Researcher: The binder covers a threonine-rich stretch of strands and neighbouring loops on an Ig-like domain-containing protein from Gammaproteobacteria.

The target sequence is: IDTVAPNAPVLDPINATVPVSGQAEPGSTVTVTYPDGTTATVVAGTDGSWSVPNPGNLVDGDTVTATATDPAGNTSLPGTGTVSADITAPVVALDDVLTNDSTPALTGTC

The starting design, a 74-residue minibinder, is: SSSKAIIAGVEKIFNDVMEEYIQGGKATKDNKEEAAEEAAAELDRRVEEAGLKPSERNMKMFKNTIRIILSQVQ

Computed backbone of the complex, before any changes:
């Protein structure tokens, strides 16, 4: 019944690997546009949540946009998100101190 | 300015342009392909006017986004 365009989708923080997700007008069709020009679509849930697979080619600094289109065909302004590298480089393990490295003395950290 | 500030500035301009074309009615179902190219060119002009120097990759991404979104105008 409502002829007013939906609010612009809100995008959750985006990294190179997690699904692209966010909030949009419940029941609207969210169209996510990726930097390479491809799109993914999904219907926002009753709580407004939506999620699409990560395309796998996003790099730090890329921009992803999303619009919501209601069943009457009204399309929102785009919401945007910027891809941030989320890849932790988690190899700081203390076993380097205790292994074959040159300094076997304990540094006082574990 | 930093790369993060550059991208934020381009995003603001991008959103301003999209607001004009979608909410402001410049893009319609009858002109949407032409409007998409006009909006992409307008993005270029405003980014240049603002003195921002985004990478070509980022500008291509914003312009492709414009083309996709405006193609959905009804």

How does it sit there?

Modeller: Binder helix 1 lies against target G61, L77 and P78. Helix 3 reaches across the target's strand threonines, and its R57 forms a salt bridge with target D62. All structures and outcomes here are computed predictions, with no measurements behind them.

Researcher: The first trial swaps two binder residues, E19S/Q74M. What happens?

Modeller: It is about level with the start by the score, so the start remains the current lead. E19 in helix 1 rests on target L77, and Q74 at the binder's tip on target G73. The variant has no reliable placement, so contacts cannot explain the tie.

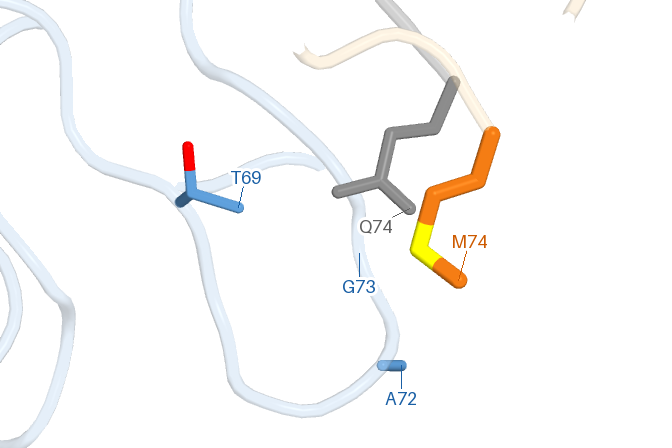
Q74M near target T69, A72 and G73, with the old side chain gray, the new one orange and target residues blue. Each close-up shows one of several predicted models, with close polar atoms joined by dashes; only those that persist from model to model count as bonds in the text.

Researcher: What about S3R/I22Y, both in helix 1?

Modeller: That is superior by the score and becomes the current lead. S3 has no steady partner, whereas R3 forms a salt bridge with target D60. I22 leans on target L77, while Y22 lies against target T75 and hydrogen-bonds to its backbone. Binder N58 and M61 also gain contacts. Either new polar link could help anchor the helix.

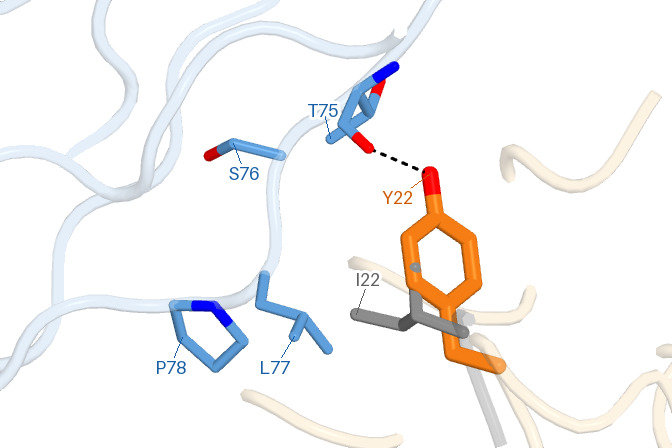
I22Y with target T75, S76, L77 and P78.

Researcher: And N58R/I69M, in helix 3?

Modeller: By the score it is far inferior. N58 hydrogen-bonds to the backbone of target G61 and T63, and I69 sits against target T67 and P78. The variant's position is uncertain, but arginine may be too long for asparagine's close-range bonds.

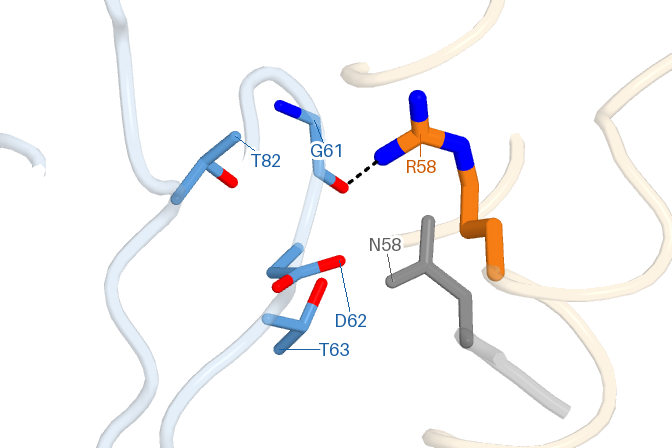
N58R with target G61, D62, T63 and T82.

Researcher: How does M18I/T65H fare?

Modeller: It comes out inferior by the score. Binder M18 only grazes target L77, but binder T65 hydrogen-bonds to the target's own T65 and touches target P78. No dependable pose emerges, though a histidine ring might disrupt that short hydroxyl pairing.

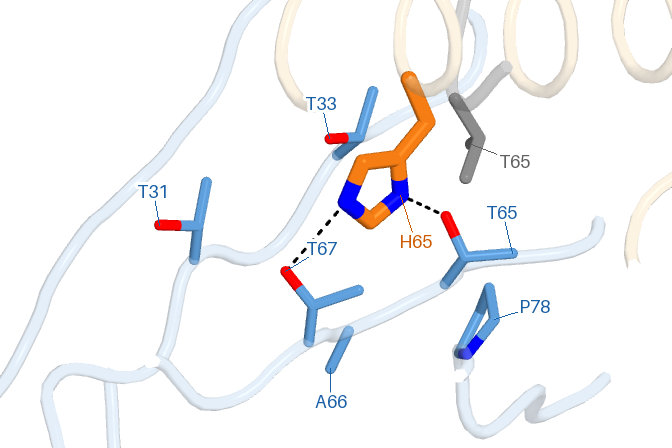
T65H with target T31, T33, T65, A66, T67 and P78.

Researcher: Suppose the swaps are T65I/I69Y.

Modeller: The result is far inferior by the score, with no trustworthy placement. Isoleucine keeps the branched shape of binder T65 but lacks the hydroxyl for bonding to target T65. Tyrosine may also crowd the spot where I69 meets target T67 and P78.

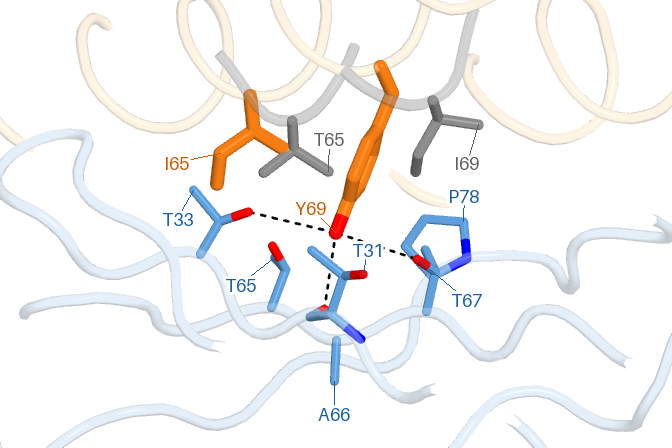
I69Y and T65I with target T31, T33, T65, A66, T67 and P78.

Researcher: What does E11K/F62Q do?

Modeller: It is inferior by the score. E11 in helix 1 hydrogen-bonds to target T80, and F62 in helix 3 covers target T63. One swap reverses a charge and the other removes an aromatic face. Either could matter, but the new contacts are unresolved.

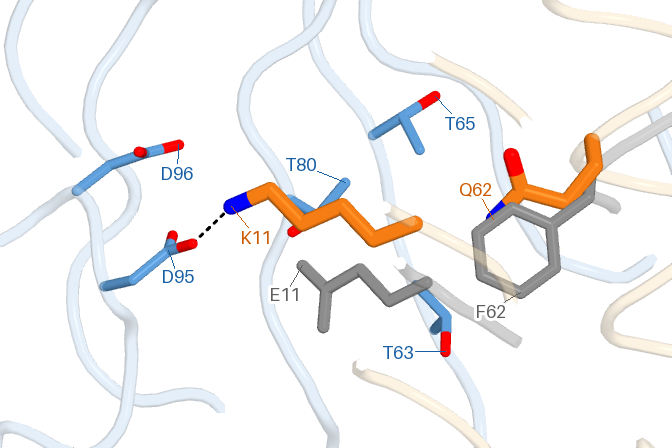
E11K and F62Q with target T63, T65, T80, D95 and D96.

Researcher: Take I68S/I69Y, two neighbours in helix 3.

Modeller: This pair is far inferior by the score. I68 rests on target T33, and I69 on target T67 and P78. Serine offers much less nonpolar surface and tyrosine needs more room, which may be why the binder finds no clear position.

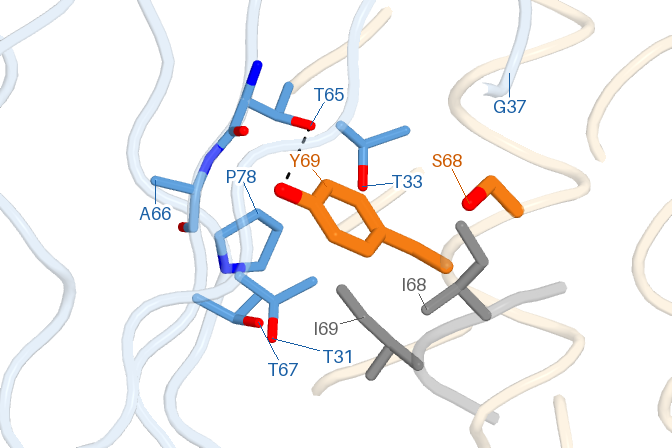
I69Y and I68S with target T31, T33, G37, T65, A66, T67 and P78.

Researcher: Where does E11N/Y22G land?

Modeller: Far inferior by the score, and its docking is uncertain. Asparagine may fall short of target T80, which E11 reaches. Glycine discards the side chain that Y22 sets against target T75, and it tends to loosen helices.

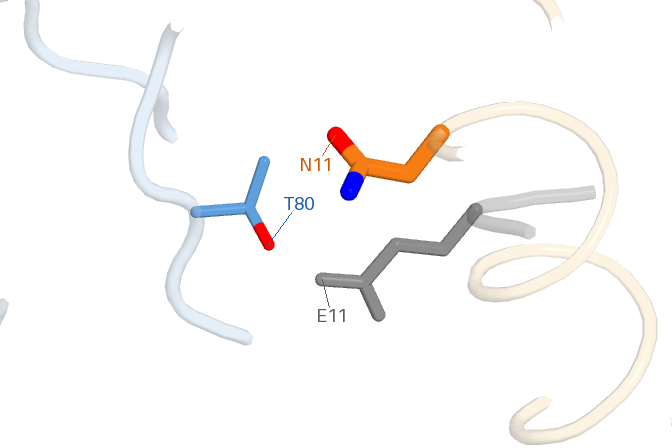
E11N with target T80.

Researcher: And with I69T/Q72A?

Modeller: The design is superior by the score, so both swaps enter the current lead. I69 sits firmly on target T67 and P78, whereas binder T69 just brushes them and S76. Binder A72 trades glutamine's hydrogen bond to target T75 for simple contact, and Y22 gains target L77. Smaller side chains may let this end of helix 3 settle more comfortably.

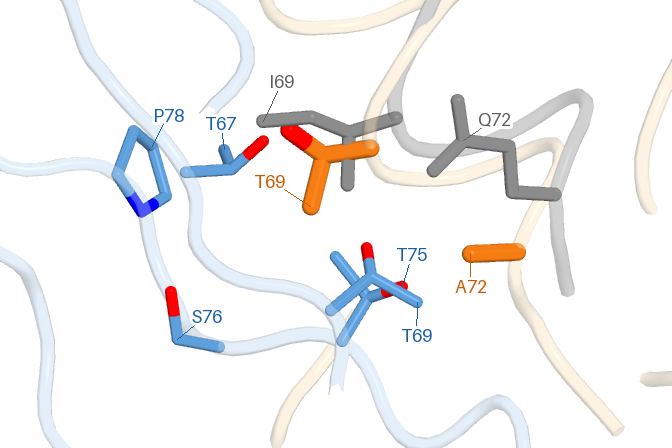
I69T and Q72A with target T67, T69, T75, S76 and P78.

Researcher: What comes of Y22H/R57H?

Modeller: It is far inferior by the score. Y22 links to the backbone of target T75. R57 touches target P35, bonds to the backbone of target N57 and pairs with target D62. The variant cannot be placed reliably, but histidine is shorter than both and mostly uncharged, so both anchors may suffer.

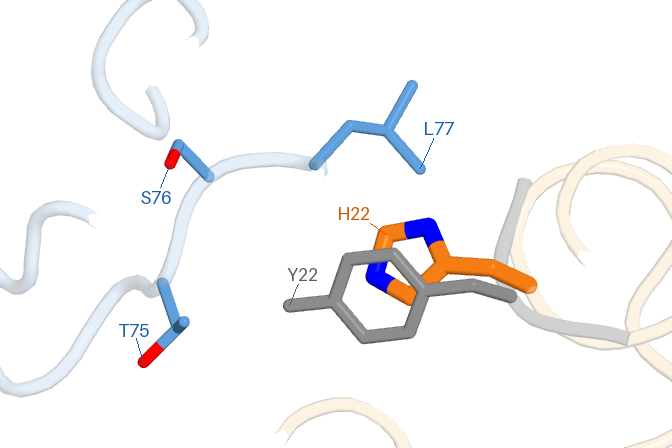
Y22H, with the variant laid onto the earlier design's pose, beside target T75, S76 and L77.

Researcher: How about D30E/M61L?

Modeller: Far superior by the score, this becomes the current lead. Binder position 30, in a loop, has no steady target contact either way. M61 in helix 3 touches target Y34, P35, T63, V64 and T65. L61 exchanges the last of these for T33, while binder N58 eases away from target T63. Branched leucine may fit this patch better, though an indirect effect of E30 is possible.

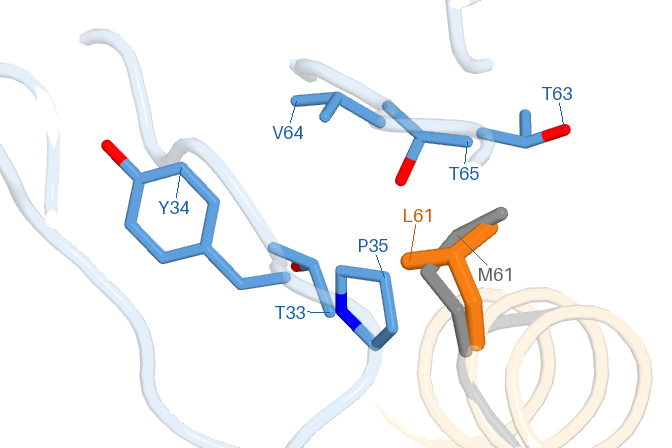
M61L with target T33, Y34, P35, T63, V64 and T65.

Researcher: Then K4M/L61H?

Modeller: Superior by the score, and both swaps carry into the current lead. K4 has no steady partner, but M4 rests on target T82. H61 keeps leucine's contacts, adds target T65, and hydrogen-bonds to the backbone of target T33 and T63 and to the T63 side chain. The ring seems to fill the site while satisfying its polar groups. Elsewhere, binder R57 and F62 gain contact, while E11 and N58 each give up a hydrogen bond.

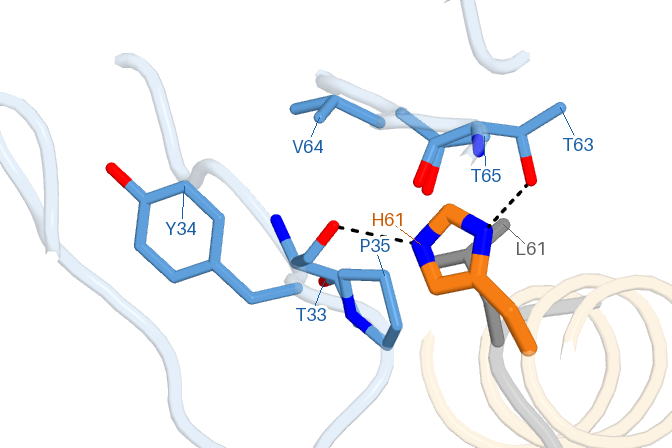
L61H with target T33, Y34, P35, T63, V64 and T65.

Researcher: What happens with E11Y/N64P?

Modeller: By the score, it is far inferior, and no convincing pose appears. E11 lies against target T80, while binder N64 only skims target G37. Proline within helix 3 could distort the helix, although the tyrosine may also contribute.

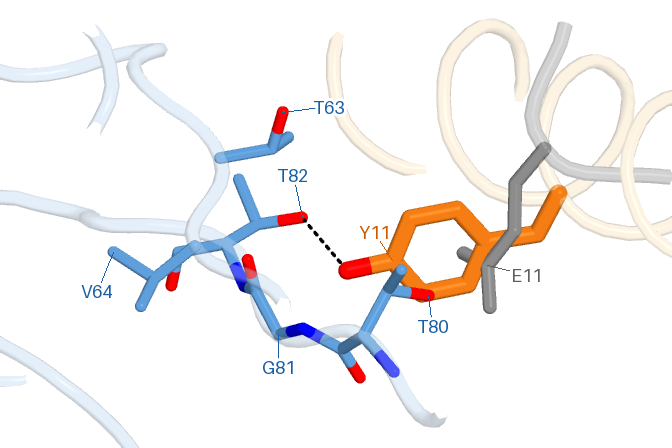
E11Y with target T63, V64, T80, G81 and T82.

Researcher: And E11G/A72Y?

Modeller: Those swaps leave it far inferior by the score. G11 loses hold of target T80. Binder Y72 gives up alanine's contact with target T75 and makes only glancing contact with target T31, suggesting the ring is too large for that spot.

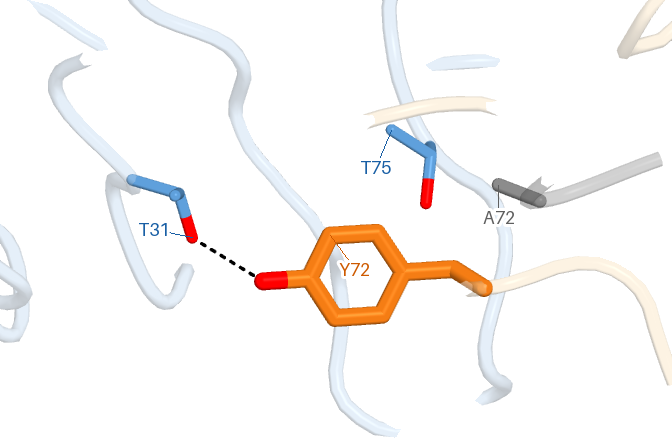
A72Y with target T31 and T75.

Researcher: What is predicted for F14M/N58Q?

Modeller: A design far inferior by the score. Yet M14 in helix 1 still meets target P78, and Q58 still bonds to the backbone of target G61. Other contacts shift: binder I7 moves from target G61 to T63, E11 and E19 gain contacts, and Y22 and A72 lose some. These changes do not clearly explain so large a drop.

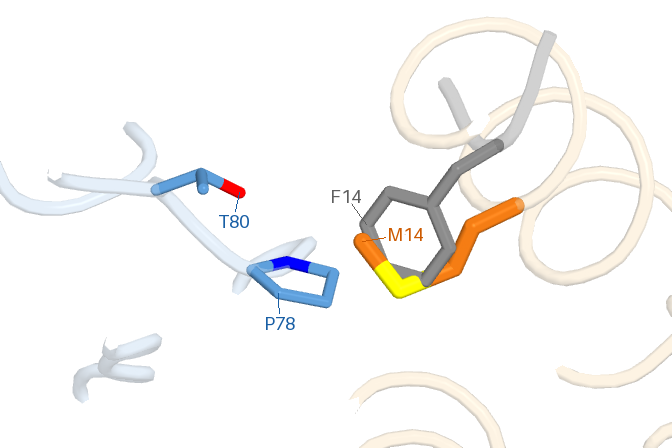
F14M with target P78 and T80.

Researcher: How does I7N/T69Y compare?

Modeller: It is far inferior by the score, with the binding position left in doubt. I7 in helix 1 supplies nonpolar contact to target G61 and T82, which asparagine would probably weaken. Tyrosine again puts bulk near target T67 and P78, where binder T69 only lightly touches.

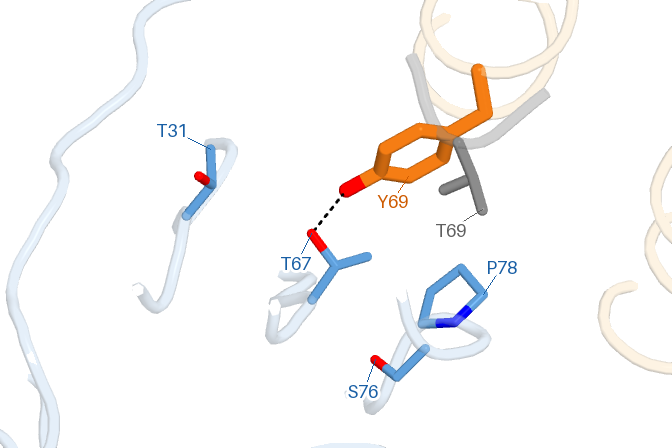
T69Y with target T31, T67, S76 and P78.

Researcher: What about E11Q/Q74G?

Modeller: The score rates it far inferior. Q11 keeps glutamate's contact with target T80, but G74 loses glutamine's hydrogen bond to the backbone of target G73. That bond or the lost charge could matter, though the earlier tie involving Q74M cautions against calling this glutamine essential.

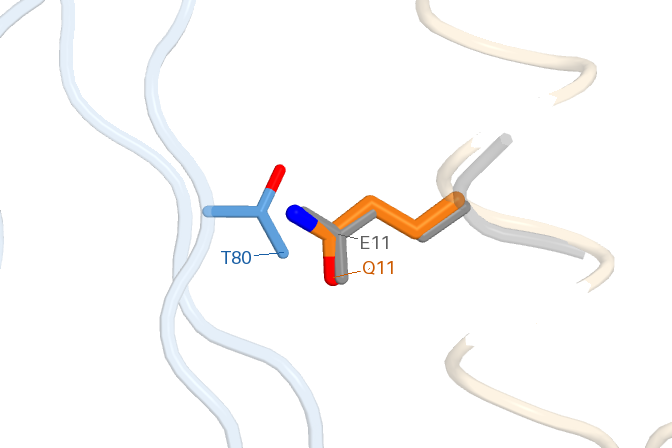
E11Q with target T80.

Researcher: And F62M/I68L?

Modeller: It proves far inferior by the score. F62 spans target T63 and T80, and I68 rests on target T33. Both replacements stay hydrophobic, yet the pose becomes unreliable, hinting that shape matters at one or both positions.

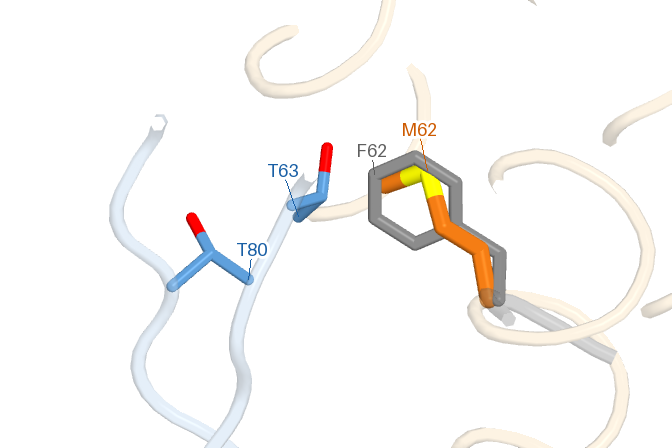
F62M with target T63 and T80.

Researcher: Which design is best overall?

Modeller: The one reached with K4M/L61H. It is far superior to the start by the score, has a confidently predicted interface, and carries S3R/K4M/I22Y/D30E/M61H/I69T/Q72A.

Its sequence is: SSRMAIIAGVEKIFNDVMEEYYQGGKATKENKEEAAEEAAAELDRRVEEAGLKPSERNMKHFKNTIRITLSAVQ

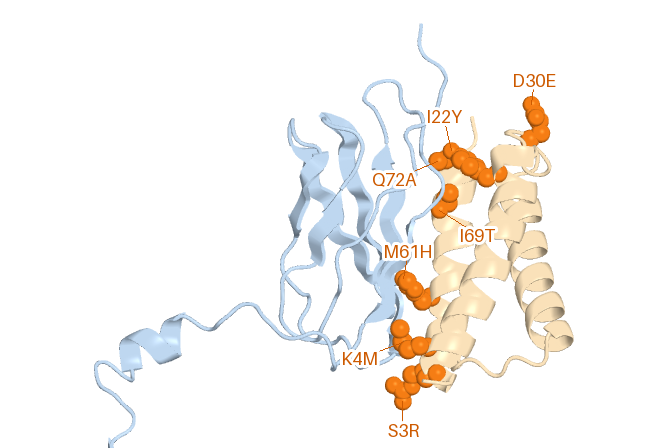
The final complex, with the target pale blue, the binder pale orange and side chains that differ from the start as orange spheres.

Researcher: So what does this target want from a binder?

Modeller: The predictions favor close nonpolar contact across the threonines, secured by polar links. Swaps always came in pairs, so individual preferences are inferences.

At the centre, they favor binder H61, which fills the patch between target T33 and T63 and bonds to exposed backbone. Binder T65 offers a hydroxyl to target T65, and N58 a short amide to target G61. Around the edge, arginines at binder positions 3 and 57 meet target D60 and D62, while Y22 bonds to target T75.

Nonpolar cover comes from binder M4 and I7 at target T82, F14 and M18 at target P78, F62 at target T63 and T80, and I68 at target T33. Glutamate is the safest choice at binder position 11, since every pair replacing it does worse.

The predictions also favor small residues at binder positions 69 and 72. They argue against bulky rings there, proline within helix 3, glycine in place of contacting side chains, and assuming that similar hydrophobic residues are interchangeable.